# Nanobody substitutions against an archaeal ArsR-type domain

The surface covered by the nanobody (VHH) comprised a helical face, the neighboring strands and the N-terminal tail of its target, an HTH arsR-type domain-containing protein from a Thermoprotei archaeon. All structures and changes in binding were computed, and none was checked by measurement.

Target sequence: MPEKILSVTEALRNPRRRLIVSYLIERLEVPFSKLARELNMSAGTLYNHLAILLRVGLINMYRKRGRVFVRINEELLINKRVNKCVSSV

Starting binder sequence: QVQLQESGGGLVQAGDSLRLSCAASGRTLSIFMGGWFRQAPGKEREFVAGIGESGGPTHYADFVKGRFTISRDNVKNTVYLQMNSLKPEDTAVYYCAAMGSRDRSEEEKIKEYWGQGTQVTVSS

This is the structural model for those sequences.
Amino acid sequence: MPEKILSVTEALRNPRRRLIVSYLIERLEVPFSKLARELNMSAGTLYNHLAILLRVGLINMYRKRGRVFVRINEELLINKRVNKCVSSV
Amino acid sequence: QVQLQESGGGLVQAGDSLRLSCAASGRTLSIFMGGWFRQAPGKEREFVAGIGESGGPTHYADFVKGRFTISRDNVKNTVYLQMNSLKPEDTAVYYCAAMGSRDRSEEEKIKEYWGQGTQVTVSS
Repeated sequence: MPEKILSVTEALRNPRRRLIVSYLIERLEVPFSKLARELNMSAGTLYNHLAILLRVGLINMYRKRGRVFVRINEELLINKRVNKCVSSV
Repeated sequence: QVQLQESGGGLVQAGDSLRLSCAASGRTLSIFMGGWFRQAPGKEREFVAGIGESGGPTHYADFVKGRFTISRDNVKNTVYLQMNSLKPEDTAVYYCAAMGSRDRSEEEKIKEYWGQGTQVTVSS
């Protein structure tokens, strides 16, 4: 598929995506509908941001009993941040 | 193995309408979110429209300006893009995307799927 490959750094330049990640770090897993409501985002807007976060590996999404949940991938986030910090020294 | 397949593209004149369809082939896919993207020659791929599991809420790129409507048929497991008042600027390859899962367990990971694209060409 023709697609732009985003780094974690590029994905996190957007303040709304940082807000999503910050929210998820504290709660680890949240229903999609609750995440949209709590962050005052339309479902479509949230969908766009989550697709980007999914592509770079910062989140995963799961269907459980007919509901969709968004889950943070803390291990990948930490690994990519550490690599970027070390590279900039 | 799941594949998305677009159909309905073609060559039309400015002001015409087209309806694109996106269907999953292979195993059944439970689509959580469907969407359309497009890529014109020499440009980056851009978001067009997205639709949720229950058929709304929807989200559109600013350039759509009410000309396109995304919809879905949950029985056919198909996502549609109705494109009205087409302009030459709408010329692009249109890609269907979906986030979904195959419902075979209590918890199933949602993955992102893409089609191969369908050409839409709008002549002046």

Numbering is sequential along each chain rather than by an antibody scheme. Each design was made from, and compared with, the best one so far, called the parent. All substitutions were in the binder.

## S30F/G35A/E53G/S101A

Carrying S30F/G35A/E53G/S101A, the complex was predicted to be less stable than the parent's. In the parent, Glu53 (CDR2) formed a salt bridge and Ser101 (CDR3) a hydrogen bond with target Arg63, while Ser30 and Gly35 (CDR1) only grazed the target. Glycine and alanine could supply neither side-chain interaction, a possible cause, although the variant could not be placed reliably.

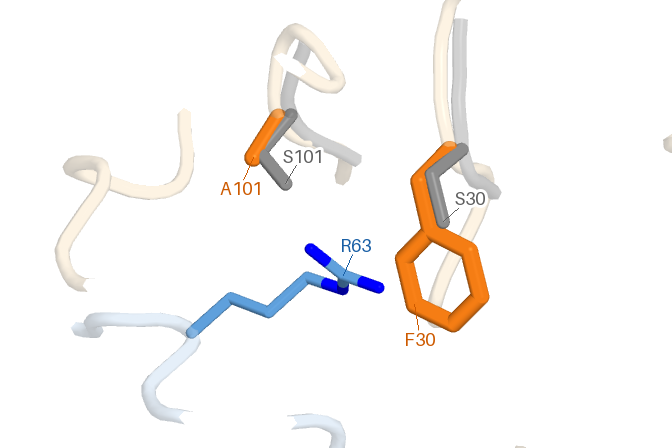
S30F and S101A are shown near Arg63, with old side chains gray, new ones orange and target residues blue. Only one of the repeated predictions is pictured each time, with dashes for its possible hydrogen bonds; some don't hold up in repeat predictions, and the text doesn't count them.

## M33Y/G52V

For M33Y/G52V, predicted binding moved neither up nor down appreciably. Tyr33 (CDR1) lay against target Tyr47, as methionine had, and Val52 (CDR2) reached target Ala43 where glycine had made no lasting contact. The added bulk fitted without evident benefit, and the parent was retained.

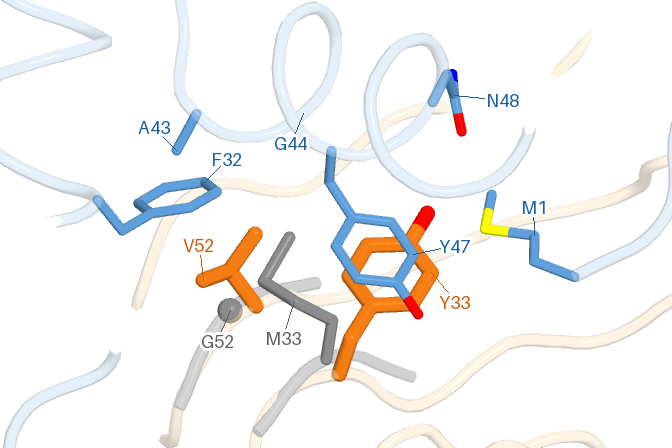
M33Y and G52V are shown with target Ala43, Gly44, Tyr47 and Asn48.

## F32Y/E106D

The binder with F32Y/E106D was predicted to underperform the parent. Binder Phe32 (CDR1) had nestled among target Phe32, Met61 and Val68, whereas Glu106 (CDR3) was peripheral. A hydroxyl may have suited that nonpolar patch poorly, but the new binding mode was uncertain.

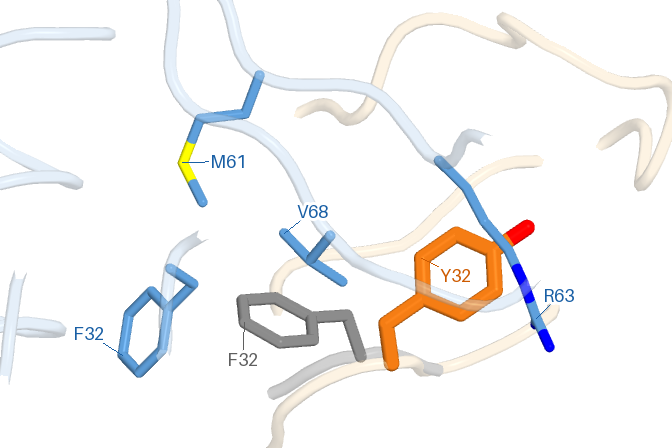
F32Y is shown with target Phe32, Met61, Arg63 and Val68.

## F32D/I110T

The F32D/I110T variant looked, in the models, like a far worse binder than the parent and had no dependable placement. Ile110 (CDR3) had hydrogen-bonded backbone to backbone with target Met61 and pressed against it, Tyr62, Arg63 and Val68. Both replacements were smaller and more polar, probably weakening the cover over these strands.

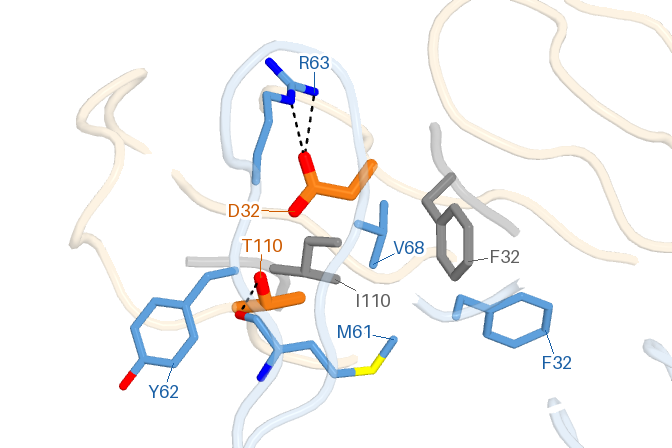
I110T and F32D are shown with target Phe32, Met61, Tyr62, Arg63 and Val68.

## M33Y/G52V/M99L/E108Q

The modeled complex suggested that M33Y/G52V/M99L/E108Q tightened binding, and this design became the parent. Tyr33 now hydrogen-bonded to target Asn48, and Val52 met target Tyr47. In CDR3, Leu99 kept methionine's contacts with target Tyr47, Ala51 and Met61, and Gln108 kept the backbone hydrogen bond to target Arg63. Because M33Y/G52V alone had been neutral, the gain apparently required M99L, E108Q or both, perhaps in concert with that pair.

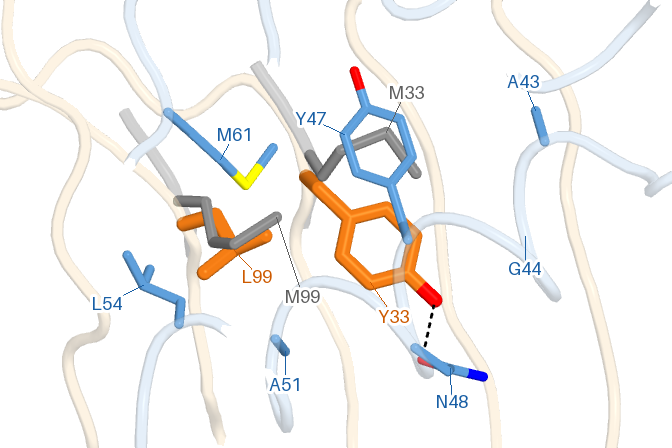
M99L and M33Y are shown with target Tyr47, Asn48, Ala51 and Met61.

## F32L/P57Y/L99S/K111F

F32L/P57Y/L99S/K111F was predicted to render the binder far less potent at binding, and its position was unresolved. Binder Phe32 had rested on target Tyr47 and Val68, while Pro57 (CDR2) and Lys111 (CDR3) had been marginal. Serine was probably too small and polar to replace Leu99 against the helix, though any of the substitutions could have contributed.

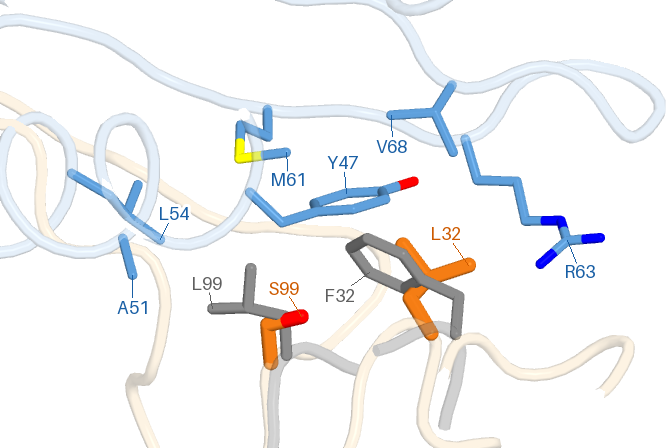
F32L and L99S are laid onto the parent's pose, with target Tyr47, Ala51, Met61 and Val68.

## E53I/L99Y

With E53I/L99Y, the computed complex appeared far less stable than the parent's. Isoleucine could not preserve the salt bridge from Glu53 to target Arg63, and tyrosine may have crowded the space Leu99 filled beside target Tyr47 and Ala51. No trustworthy arrangement emerged to test either explanation.

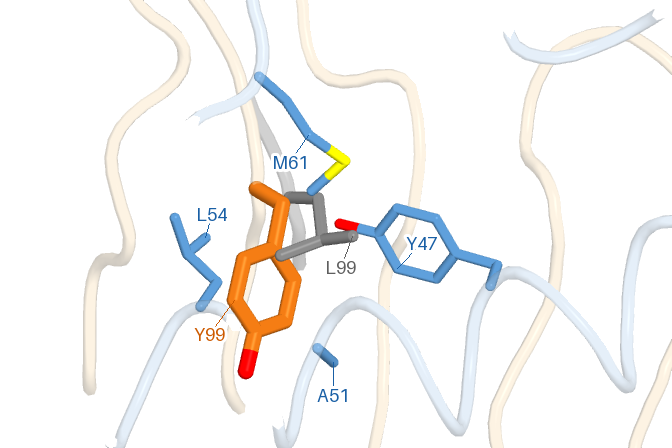
L99Y is shown with target Tyr47, Ala51, Leu54 and Met61.

## F32E/E53D

For F32E/E53D, the predicted direction of binding was upward, and both substitutions were carried forward. Glu32 kept phenylalanine's contacts with target Tyr47 and Val68 and added a salt bridge to target Arg63. The shorter Asp53 lost its bridge to that arginine, so the charge partner effectively moved from CDR2 to CDR1. Glutamate's length may have let it combine packing with ion pairing.

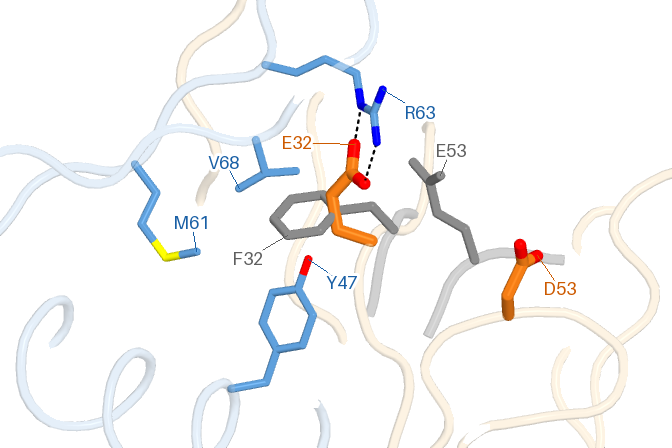
F32E and E53D are shown with target Tyr47, Met61, Arg63 and Val68.

## Y33I/E106G

The binder with Y33I/E106G was predicted to fall far short of the parent. Tyr33 had spanned target Gly44, Tyr47 and Asn48, whereas Ile33 touched target Phe32 and Tyr47 and could not make the hydrogen bond. Framework Phe47 also lost contact with target Asn48. Residue 106 remained peripheral, so a loosened grip on the helix was plausible, although glycine may also have made CDR3 too flexible.

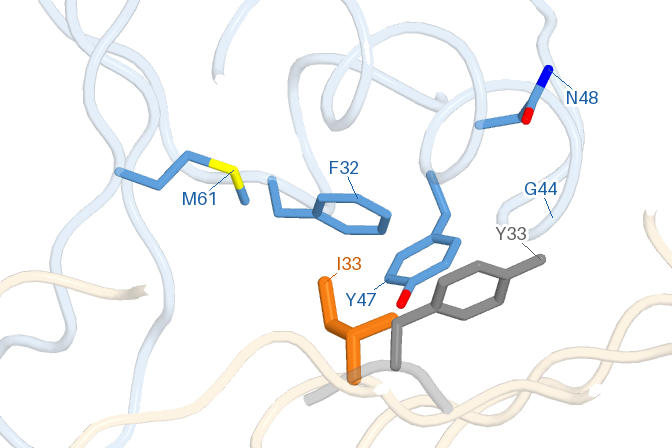
Y33I is shown with target Phe32, Gly44, Tyr47 and Asn48.

## K109E/E112L

The K109E/E112L variant looked like a much weaker binder than the parent in the predictions, which left its orientation unclear. In CDR3, Lys109 had leaned on target Tyr62, and Glu112 had paired with target Arg55 despite lying near the like-charged target Glu3. Leucine could not form that salt bridge, a possible source of the decline.

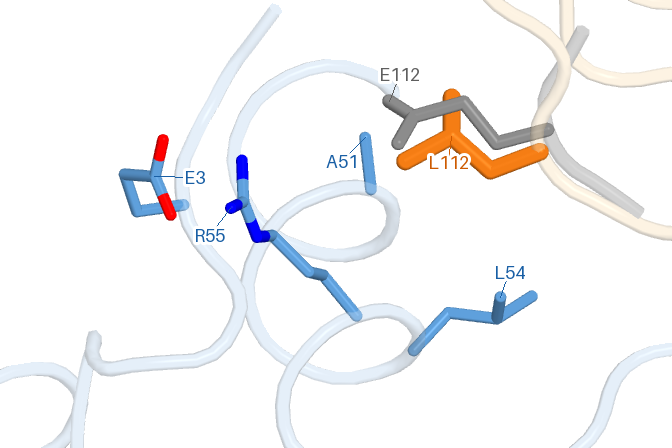
E112L is shown with target Glu3, Ala51, Leu54 and Arg55.

## L99K/E107P

Modeling suggested that L99K/E107P greatly loosened binding, without yielding a reliable complex. Lysine brought a charge to the position that had faced target Tyr47 and Ala51. Glu107 (CDR3) had contacted target Tyr62 and Lys64 and formed a salt bridge with target Arg71; proline removed its charge and may have distorted the loop.

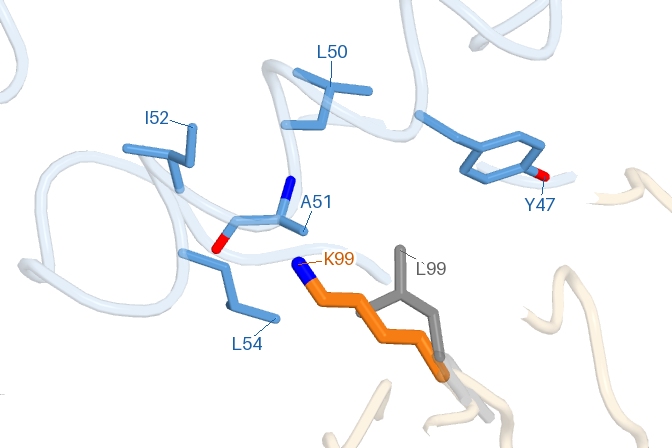
L99K is laid onto the parent's pose, with target Tyr47, Ala51 and Leu54.

## S30R/K109P

S30R/K109P was expected to make the binder more potent at binding, and this design became the parent. Ser30 had no persistent contact, whereas Arg30 lay against target Arg63 despite their like charges. Pro109 retained lysine's contact with target Tyr62, and Glu32 lost touch with target Val68. Arginines can stack, and proline may have stiffened CDR3 in a useful shape, but the effects were not separated.

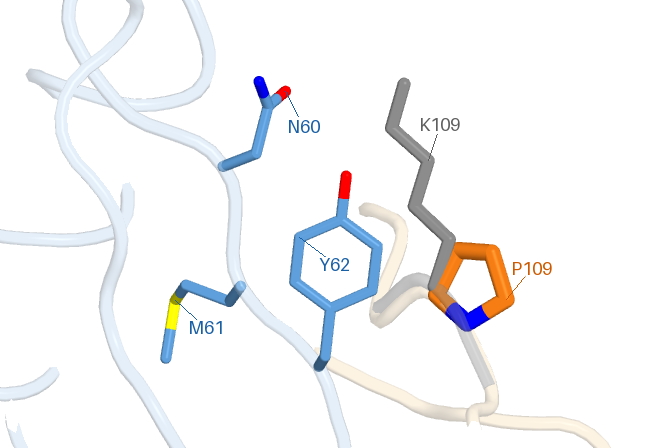
K109P is shown with target Asn60, Met61 and Tyr62.

## E32I/S105G

Carrying E32I/S105G, the modeled complex appeared more stable than the parent's, and the pair was kept. Ile32 gave up glutamate's salt bridge to target Arg63 and settled against target Tyr47. Asp103 (CDR3) took over the bridge and Ile110 gained contact with the same arginine, while Glu107 lost a bridge to target Lys64. Residue 105 (CDR3) made no sustained contact before or after, but glycine may have helped the loop reposition Asp103.

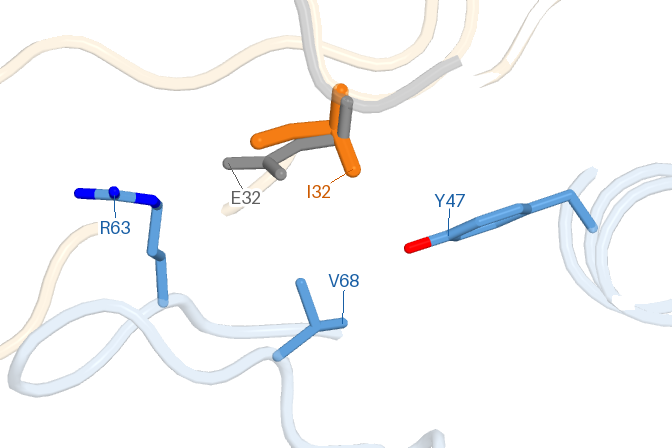
E32I is shown with target Tyr47, Arg63 and Val68.

## L99F/E107M

For L99F/E107M, predicted binding went sharply downward. Phe99 kept leucine's contacts and added target Met61, but Ile32 left target Tyr47 and Tyr33 lost its hydrogen bond to target Asn48. Met107 contacted target Tyr62 and Lys64 but lacked glutamate's bridge to target Arg71. The larger ring may have displaced CDR1, and the missing charge could have mattered as much.

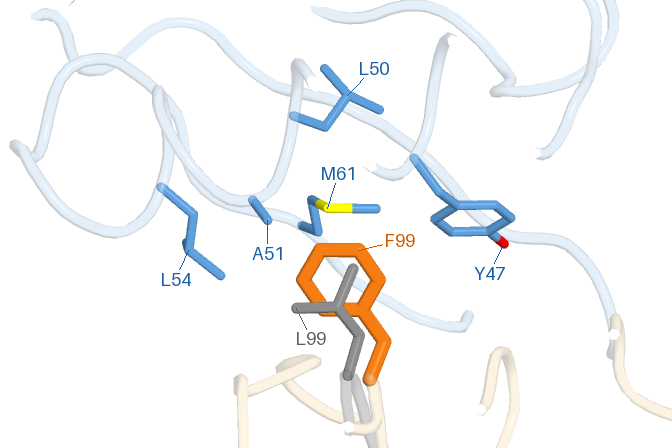
L99F is shown with target Tyr47, Ala51, Leu54 and Met61.

## P57S/P109E

The binder with P57S/P109E was predicted roughly to match the parent, which was retained. Ser57 brushed target Ala43, where proline had no regular contact. Glu109 still lay on target Tyr62, although the bridge from Asp103 to target Arg63 disappeared. Tolerance of glutamate here pointed to E112L as the likelier liability in K109E/E112L, albeit in a different parent.

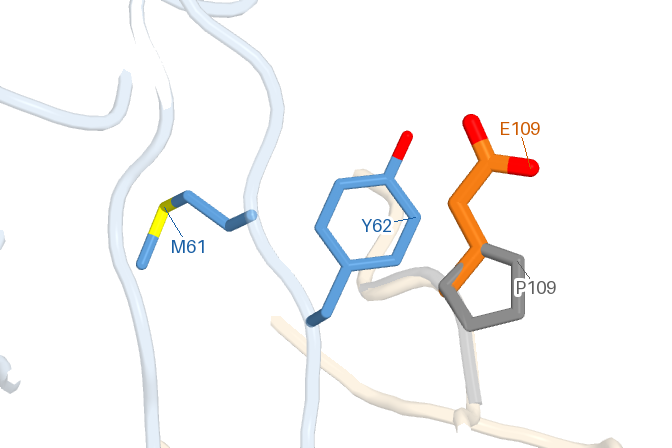
P109E is shown with target Met61 and Tyr62.

## Y33D/E107T/K111Y/E112K

The Y33D/E107T/K111Y/E112K variant looked far worse than the parent as a predicted binder and could not be positioned with confidence. It removed the Tyr33 ring from the helix and the acid that paired with target Arg71. Lys112 also put a positive charge where glutamate had bridged to target Arg55. These changes probably outweighed replacement of the marginal Lys111.

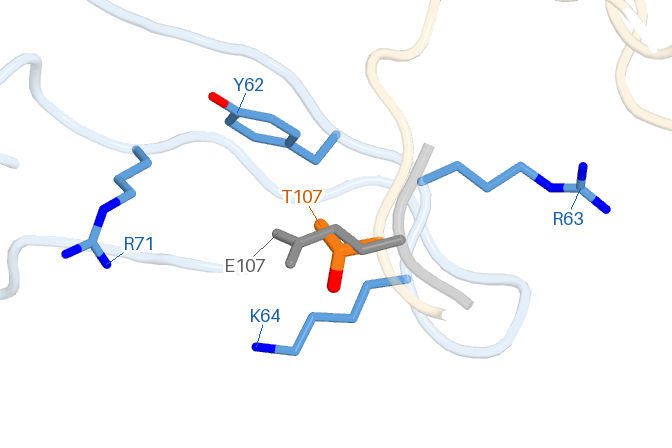
E107T is shown with target Tyr62, Arg63, Lys64 and Arg71.

## Y33K/L99S

The models suggested that Y33K/L99S loosened binding greatly, with no well-defined placement. Tyr33 and Leu99 had together covered target Gly44, Tyr47, Asn48 and Ala51. A flexible cation and a small polar residue were probably poor substitutes on this uncharged surface.

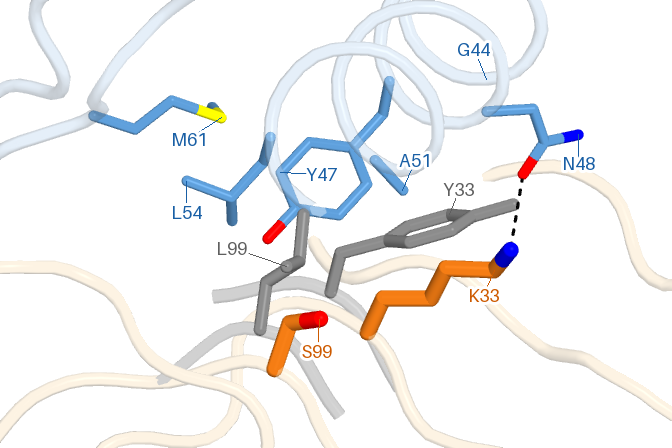
Y33K and L99S are shown with target Gly44, Tyr47, Asn48 and Ala51.

## Final design and target preferences

The best design was the one produced by E32I/S105G, which differed from the start by S30R/F32I/M33Y/G52V/E53D/M99L/S105G/E108Q/K109P. It was predicted to bind far better than the starting nanobody, with a confidently modeled interface.

Final binder sequence: QVQLQESGGGLVQAGDSLRLSCAASGRTLRIIYGGWFRQAPGKEREFVAGIVDSGGPTHYADFVKGRFTISRDNVKNTVYLQMNSLKPEDTAVYYCAALGSRDRGEEQPIKEYWGQGTQVTVSS

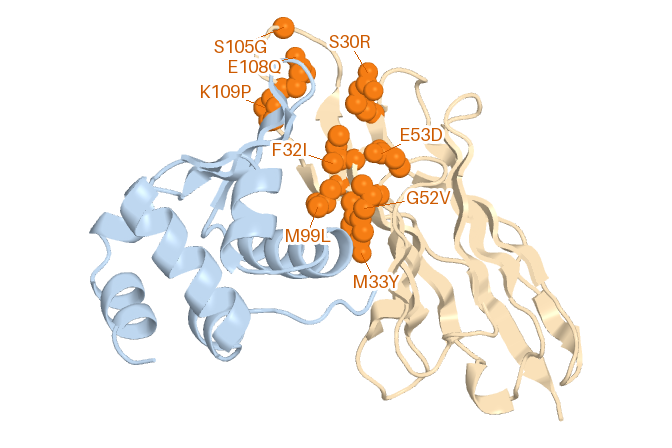
The final complex is shown with the target pale blue, the binder pale orange and side chains that differ from the start as orange spheres.

On the target helix, the predictions favored enclosing Tyr47 with binder Ile32, Tyr33, Val52 and Leu99. Tyrosine at 33 also supplied a hydrogen bond to target Asn48. Position 99 appeared to need a medium-sized nonpolar chain, since every design with serine, lysine, phenylalanine or tyrosine there fared far worse, though always alongside other substitutions. Position 32 was less restrictive, with both glutamate and isoleucine appearing in improved designs.

Along the target strands, the favored arrangement had backbone hydrogen bonds from binder residues 108 and 110 to target Arg63 and Met61, with nonpolar Ile110 covering that surface. Binder position 109 accepted varied side chains. Glu107 and Glu112 provided acidic partners for target Arg71 and Arg55, and each successive parent also offered an acid to target Arg63, from position 53, 32 or 103.

The predictions weighed against removing the acids at 107 and 112, replacing Tyr33 with isoleucine or a charged residue, or making residues 99 and 110 small and polar.